Client: The target is a U-box domain-containing protein from Mesangiospermae, possibly just one domain of it: MEAGIVTALLEILNNKKLGMVDEALSIFLLLASHPSCRSEVGTTSFVEIIVQIIKEGTPKNKECALSVLLELGLNNNSLMVHALGFGLHEHLSDIAKTGTSRAQRKANSLIQLSRKCS

The starting nanobody, numbered sequentially along its chain, is: QVQLQESGGGLVQAGGSLRLSCAVSGSISSSYSLDWYRQAPGKQRELVASLVGGRLTNYADSVKGRFTITRDNAKNTVYLQMNSLKPEDTAVYYCHADNWILSPFSDDYEYWGQGTQVTVSS

In silico complex, binder last:
């Protein structure tokens, strides 16, 4: 049922020119928070996009992307392993030092989670 | 809305133990981090222990092996068991909750308790 919605949201995230990244991420967060939707959202291609936003996004986009990844990663170790394969750890370390207070807490949680996955 | 109320602080001799409690009123989903912070006189507030999503724990290096954060879901209460207390653990301890789904959109989804004093005498 949700497959068409997920595809449309992914196109919004890939087209940064539209300026709708905040809205798409908030919808992904809500979908990731429901067990029935989580498996459809948490794909490897989505995780790659999320890591790119963590790397290059605005401070608000980074906070939201960290929240998405934390929600997915707490429930799926293989997604964490995929995220680590895209260079996530270096970006988490940077955010843990220089991010907003909320971003620092989320980055530290993800670093701890990554240790349990390796 | 979430409200946090700490209890269990007090005066204890070095080497002793205390258990802090944080009563949580309101709904806490799996998307909350429930944390303990402390602030010693003249210092900045620091994270002591964190329970993320009810399962992932993290501890400050200074308390690792001595402090344990747990949750009793039936009582909607978060605990900090503090063993082998040292004078340097003297601080006001704060319960803290953060909703990582909603906090990107509003500062209203971060909550603090009022604090409870822990004093460790030598």
């Amino acid at each position: 049922m949700e497959a068409g919605i997920v595809t449309a949201l992914l196109e919004i995230l890939n087209n940064k020119k539209l300026g709708m990244v905040d809205e798409a991420l908030s919808i992904f967060l809500l979908l990731a928070s429901h067990p029935s939707c989580r498996s459809e959202v948490g794909t490897t291609s989505f995780v790659e996009i999320i890591v790119q936003i963590i790397k290059e996004g605005t401070p608000k986009n980074k906070e939201c992307a960290l929240s998405v990844l934390l929600e997915l990663g707490l429930n799926n170790n293989s997604l964490m392993v995929h995220a680590l394969g895209f260079g996530l750890h270096e970006h988490l370390s940077d955010i843990a030092k220089t991010g907003t207070s909320r971003a620092q807490r989320k980055a530290n949680s993800l670093i701890q989670l990554s240790r349990k996955c390796s | 809305q979430v409200q946090l109320q700490e209890s269990g602080g007090g005066l204890v001799q070095a080497g002793g133990s205390l258990r802090l409690s944080c009563a949580v009123s309101g709904s806490i989903s799996s998307s909350y981090s429930l944390d303990w912070y402390r602030q010693a006189p003249g210092k900045q507030r620091e994270l002591v222990a964190s329970l993320v999503g009810g399962r992932l724990t993290n501890y400050a290096d200074s308390v690792k092996g001595r402090f344990t954060i747990t949750r009793d879901n039936a009582k909607n209460t978060v605990y900090l068991q503090m063993n082998s207390l040292k004078p340097e653990d003297t601080a006001v301890y704060y319960c803290h909750a953060d909703n990582w789904i909603l906090s990107p959109f509003s500062d209203d989804y971060e909550y603090w308790g009022q604090g409870t004093q822990v004093t460790v005498s030598s």

Consultant: Every structure and outcome here comes from computational prediction, and no binding has been measured.

Client: True or false: L56M+W100T strengthens binding to the target.

Consultant: False; predicted binding is essentially unchanged. In CDR2, methionine keeps leucine's contacts with target L74, S109 and L113 but loses Q112 and K116. In CDR3, W100 lies against target S67, L70 and L74 and hydrogen-bonds to S67 and E71, whereas the small threonine only grazes L29 and K106. The contacts don't explain why these losses cost so little. The starting design remains the baseline.

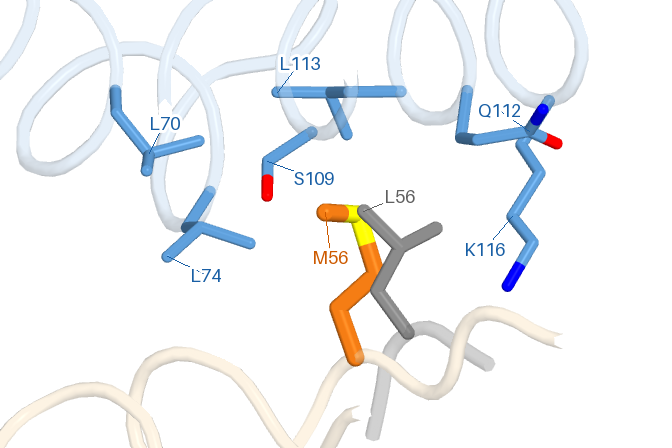
L56M beside target L74, S109, Q112, L113 and K116, with the old side chain gray, the new one orange and target residues blue. Each close-up shows one of several predicted models, with close polar atoms joined by dashes; the text follows the consensus of the predictions, so the two can differ.

Client: Does the S31D+L56K variant bind the target more tightly than the baseline does?

Consultant: No, less tightly, by prediction, and it has no reliable placement on the target. Binder S31, in CDR1, originally skims target E71, so aspartate might be repelled. Lysine at 56 would bring a positive charge to the greasy target L74 and L113, close to K116. Either could be responsible, and neither is kept.

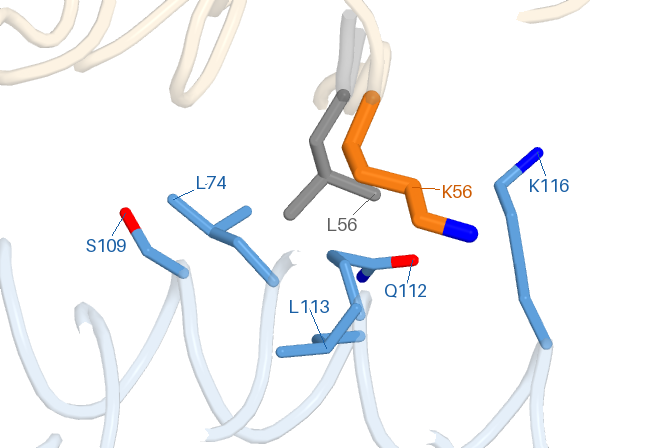
L56K with target L74, S109, Q112, L113 and K116.

Client: Suppose V52F+T57I were present. Would this nanobody become a poorer binder?

Consultant: Yes, it is predicted to be poorer, with no dependable pose. Both positions are in CDR2, where V52 rests against target L70 and T57 just brushes target Q112. A phenyl ring may be too bulky for the valine's space, though the loss of threonine's hydroxyl could also matter. The baseline stays.

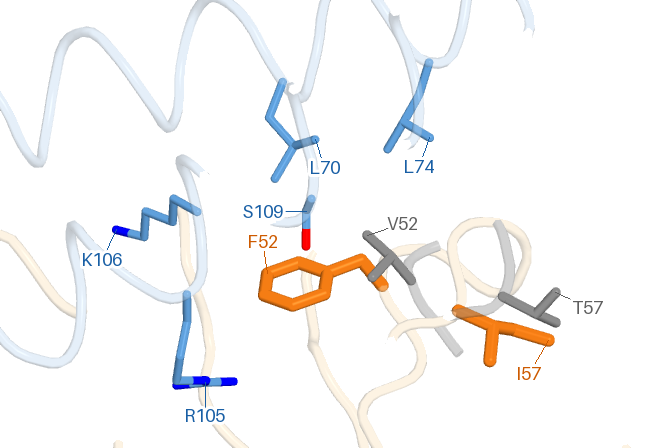
V52F+T57I near target L70, L74, R105, K106 and S109.

Client: V52T+W100Y: good idea or bad idea for binding?

Consultant: Neither, really. Modelled binding holds steady. Threonine is about valine's size and still meets target L70. Tyrosine, another aromatic able to donate a hydrogen bond, preserves the L70 contact and the bond to target E71. It loses target L74, while its backbone bonds to K106 as well as S67. These look like fair exchanges, and the baseline is unchanged.

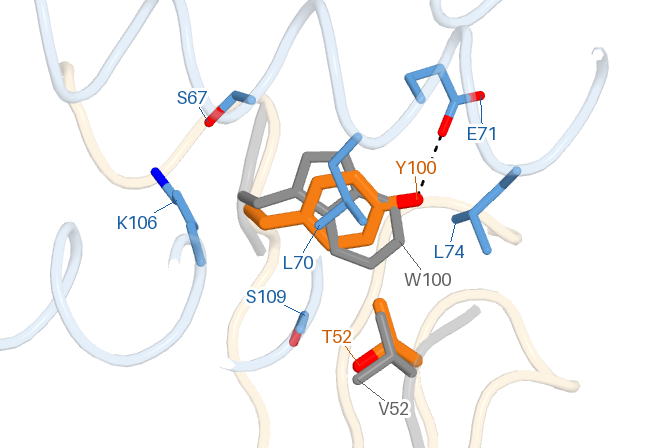
V52T+W100Y among target S67, L70, E71, L74 and K106.

Client: True or false: I101F+S103T tightens binding.

Consultant: False; computed binding is about the same. In CDR3, the larger phenylalanine adds target L30 to isoleucine's contacts with L29 and S33, while threonine touches target R102 more lightly than serine does. Binder P104, F105 and Y109 gain contacts, but D107 loses its salt bridge to target R102 and W100 its backbone bond to S67. Gains and losses may cancel, and the pair is not adopted.

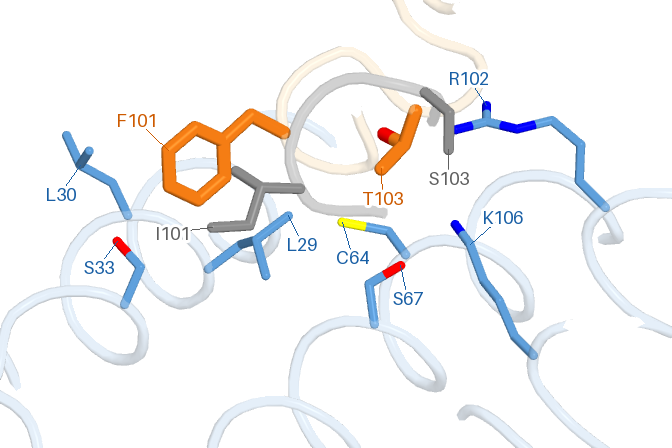
I101F+S103T with target L29, L30, S33 and R102.

Client: Does L56H+S103I give a tighter binder than the baseline?

Consultant: No, a weaker one is predicted, and its position on the target is uncertain. Histidine's polar ring may suit target L74 and L113 less well than leucine does. Isoleucine also replaces a small polar serine beside the charged target R102. The two effects can't be separated, and both substitutions are dropped.

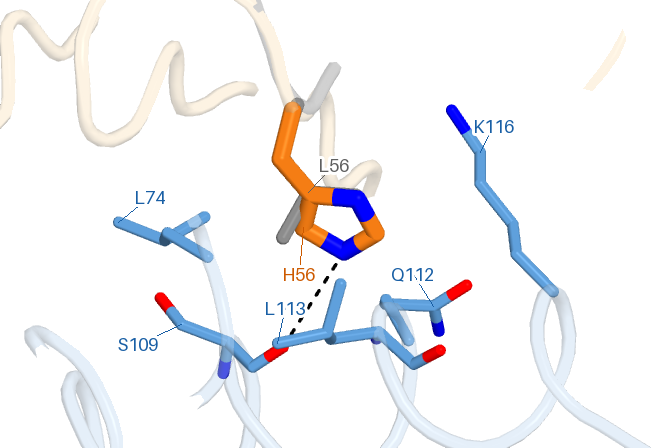
L56H next to target L74, S109, Q112, L113 and K116.

Client: Suppose the nanobody carried D98T+D107S. Would it bind more poorly?

Consultant: Yes, that is the prediction, and no convincing complex emerges. In the baseline, these CDR3 aspartates form salt bridges, D98 with target R105 and D107 with target R102. Neutral hydroxyl groups cannot replace that charge pairing, which plausibly explains the decline without showing which aspartate matters more. The baseline holds.

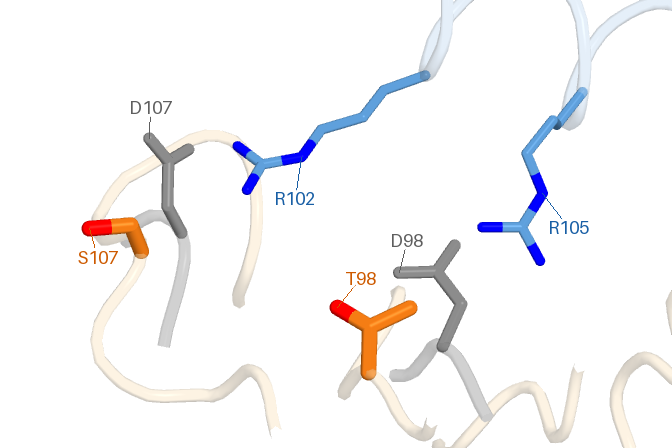
D98T+D107S facing target R102 and R105.

Client: Is L56I+F105I a good or bad idea for binding?

Consultant: Neither; expected affinity hardly moves. Isoleucine at 56 retains target L74, Q112 and L113 but gives up S109 and K116. At CDR3 position 105, it keeps target S26 and loses the ring's contacts with L29 and C64. Both sites stay hydrophobic, which may be enough here. Neither substitution goes forward.

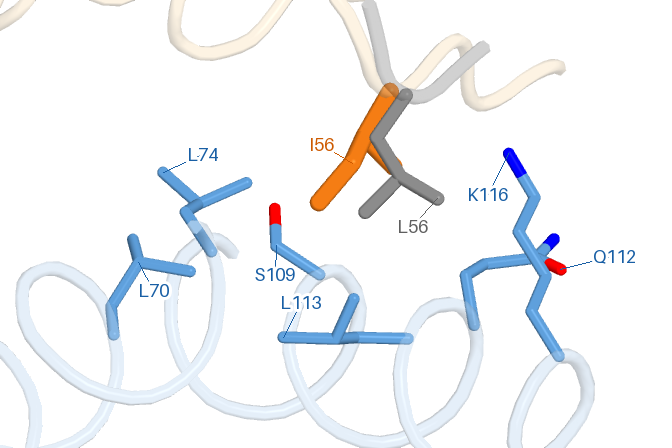
L56I alongside target L74, S109, Q112, L113 and K116.

Client: True or false: N58L+F105P improves binding.

Consultant: False; the prediction is essentially level. In CDR2, N58 only grazes target Q112, whereas leucine settles against both S109 and Q112. Proline at 105 gives up target S26, L29 and C64 for a faint touch on K60, and binder D107 loses its salt bridge. The CDR2 gain may offset the CDR3 losses. The starting design is still the baseline.

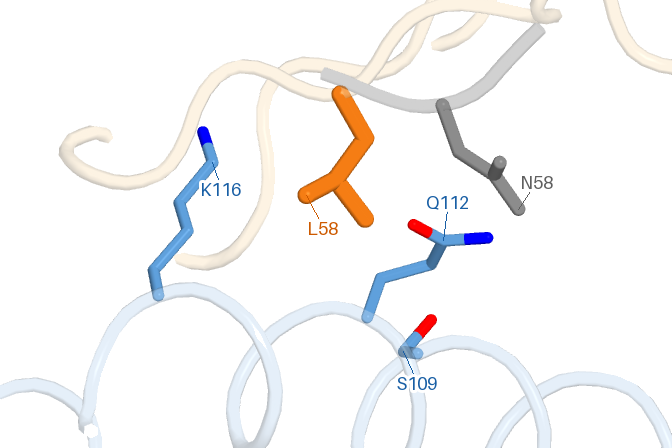
N58L near target S109, Q112 and K116.

Client: Does the G53R+I101L variant bind more tightly than the baseline?

Consultant: Yes, more tightly, according to the prediction. G53 in CDR2 has no stable contact, but arginine reaches target E71 to form a salt bridge and lays its long side chain against L74. Leucine at 101 keeps target L29 and loses S33, and binder W100 lets go of L74. The arginine is the likelier contributor, though it isn't tested alone. This variant becomes the baseline.

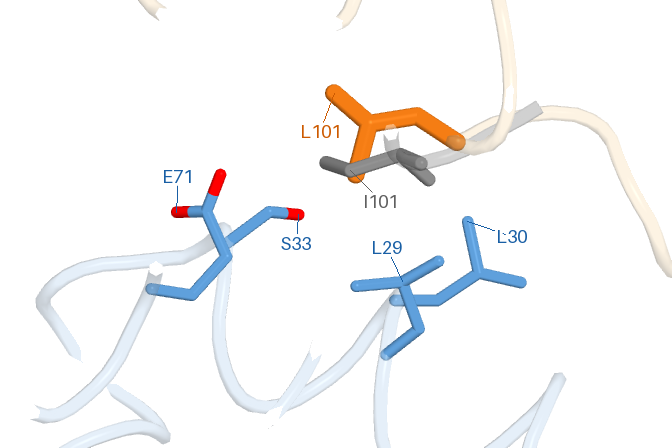
I101L with target L29, L30, S33 and E71.

Client: Suppose Y32S+D107G were added. Would the binder be poorer?

Consultant: No, it is predicted to be better. CDR1 position 32 makes no lasting contact as either residue. D107 no longer holds its salt bridge in this baseline, and glycine merely skims target R102. The gains lie elsewhere: framework Y37 hydrogen-bonds to target S101, and binder V52 and L56 gain contacts with target S109 and L74 respectively. Smaller side chains may let the nanobody seat differently. Both substitutions join the baseline.

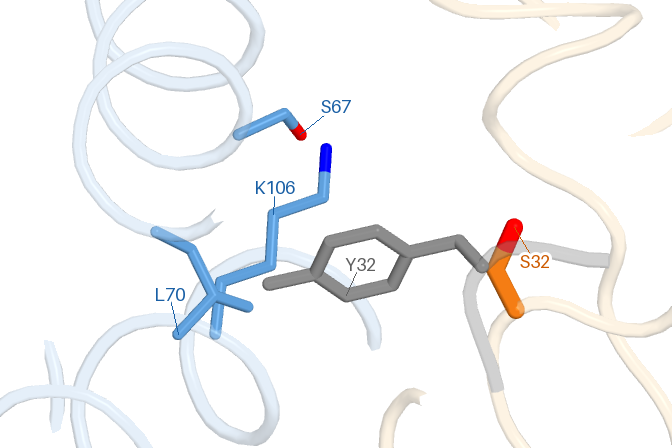
Y32S with target S67, L70 and K106.

Client: What about V52T+F105N: good idea or bad?

Consultant: Bad idea; predicted binding drops sharply, and the pose becomes unreliable. Binder V52 now sits against target S109, and F105 against D22, K60 and C64. Since V52T is tolerated in an earlier variant, suspicion falls on the polar asparagine. Yet isoleucine and proline at 105 are tolerated earlier too, and the baseline has since changed, so the cause is uncertain. The pair is set aside.

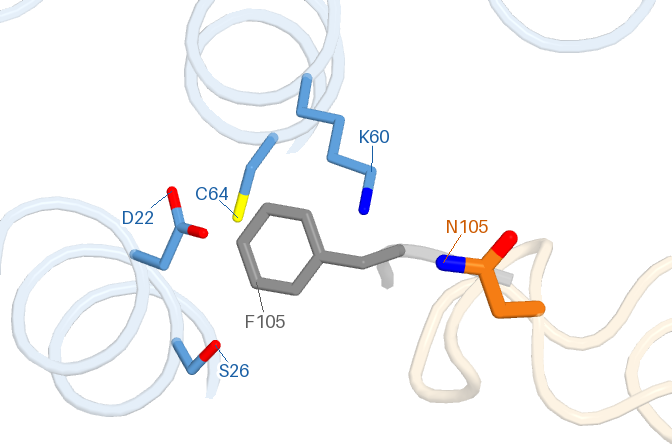
F105N near target D22, S26, K60 and C64, with the variant laid onto the earlier design's pose.

Client: True or false: S31I+D108G strengthens binding.

Consultant: True, predicted binding improves greatly. Neither old residue has a steady contact, nor does the new isoleucine, and glycine at CDR3 position 108 only brushes target R102. Elsewhere, binder D35 and Y37 close in on target R105 and N58 meets Q112, while the Y37 bond to target S101 and the V52 contact with S109 disappear. Glycine may free the loop to allow this shift, but that is an inference. This is the new baseline.

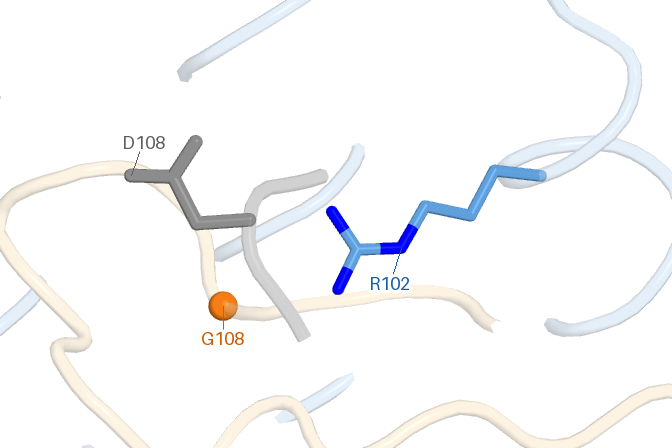
D108G beside target R102, with the old binder laid onto the new pose.

Client: Does F105R+G108R bind the target more tightly than that baseline?

Consultant: No, far less tightly in the prediction. Binder F105 lies against target E23 and S26, with a backbone bond to K60. Its arginine replacement meets target D22 and K60 instead, and arginine at 108 finds no steady partner. Despite new backbone bonds to target R102, binder Y37 loses target R105 and P104 loses its bond to S26. Added positive charge near target K60 and R102 may be unwelcome. The baseline stands.

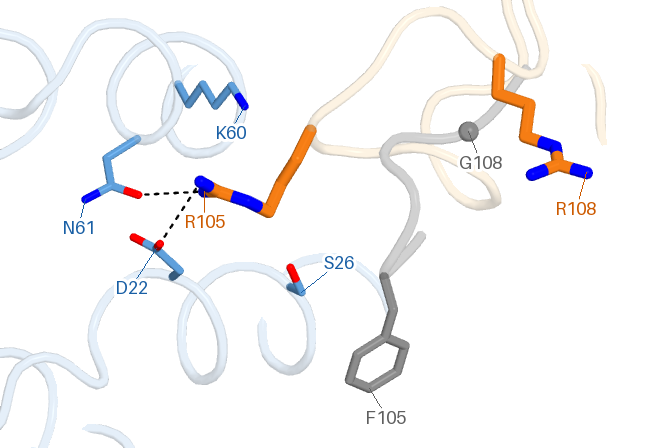
F105R+G108R with target D22, S26, K60 and N61, with the old binder laid onto the new pose.

Client: Suppose N58I+P104V were present. Would binding suffer?

Consultant: Yes, it is expected to be much poorer. Isoleucine at 58 keeps target S109 and Q112 but loses N108. In CDR3, P104 touches target S26 and L30 and bonds to S26 through its backbone; valine shifts toward D22, K60 and C64. Binder D35 and Y37 both release target R105, breaking the D35 salt bridge. Proline's rigidity may hold the loop in register, though the substitutions aren't separated. Neither is kept.

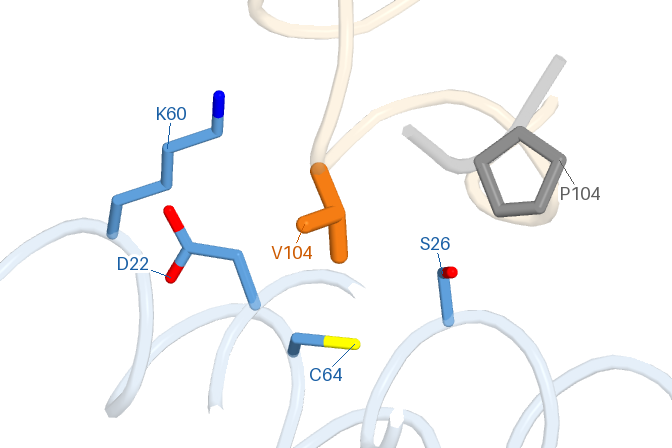
P104V among target D22, S26, K60 and C64, with the old binder laid onto the new pose.

Client: S33P+R53Y: good idea or bad idea for binding?

Consultant: Bad idea; computed binding falls a long way. CDR1 position 33 only skims target R105 as either residue. Tyrosine at 53 touches target L70, E71 and L74, but trades arginine's salt bridge with E71 for a neutral hydrogen bond. Despite new contacts elsewhere, binder D35 and Y37 lose their snug fit against target R105, and L56 leaves L74. The missing charge or a proline-distorted loop could be the cause. The baseline is retained.

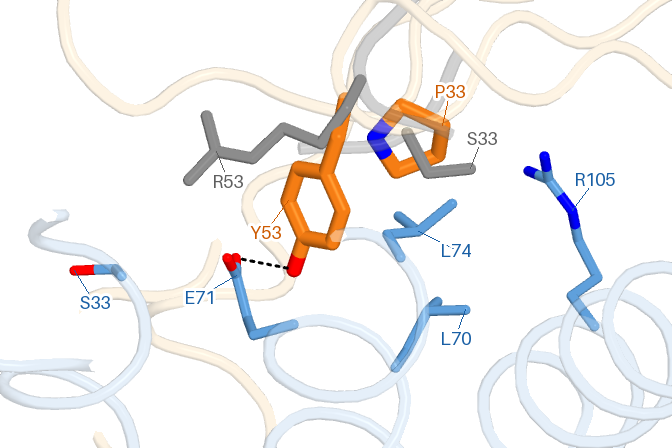
S33P+R53Y with target L70, E71, L74 and R105.

Client: Which design comes out best overall?

Consultant: The one carrying S31I+Y32S+G53R+I101L+D107G+D108G, predicted to bind far better than the start, with a confidently modelled interface: QVQLQESGGGLVQAGGSLRLSCAVSGSISSISSLDWYRQAPGKQRELVASLVRGRLTNYADSVKGRFTITRDNAKNTVYLQMNSLKPEDTAVYYCHADNWLLSPFSGGYEYWGQGTQVTVSS

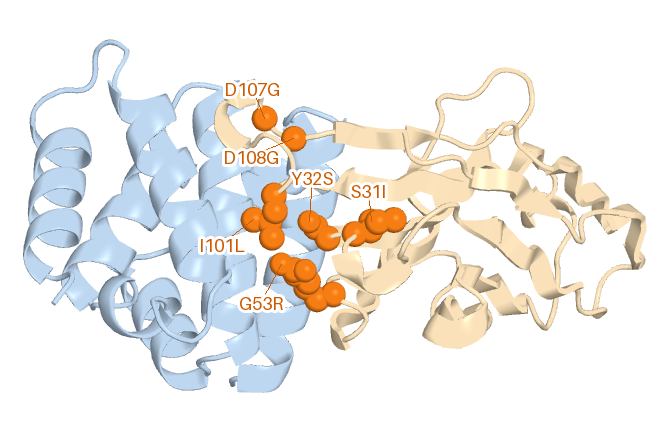
The whole final complex, with the target pale blue, the binder pale orange and side chains that differ from the start as orange spheres.

Client: So what does this target want from a binder?

Consultant: The predictions favor acidic side chains facing its arginines. Binder D35 and D98 pair with target R105, which Y37, L47 and S50 also surround, and D98 reaches R102 too. Target E71 suits arginine at binder 53 and an aromatic hydrogen-bond donor at 100, although threonine there is tolerated early on. The target patch around L74 and L113 suits a hydrophobic residue at 56, with binder R55 and N58 alongside.

In CDR3, the predictions favor L101 against target L29, P104 and F105 near target S26, and glycines at 107 and 108, which may help through loop shape.

Substitutions to avoid, going by the predicted losses, are lysine or histidine at binder 56, a bulky ring at 52, asparagine or arginine at 105, arginine at 108, and replacements of R53, D98 or P104. All come from paired substitutions, so each warning is tentative. The broader pattern is that new contacts alone guarantee little: the variants that loosen the hold of D35 and Y37 on target R105 are all predicted to bind far worse.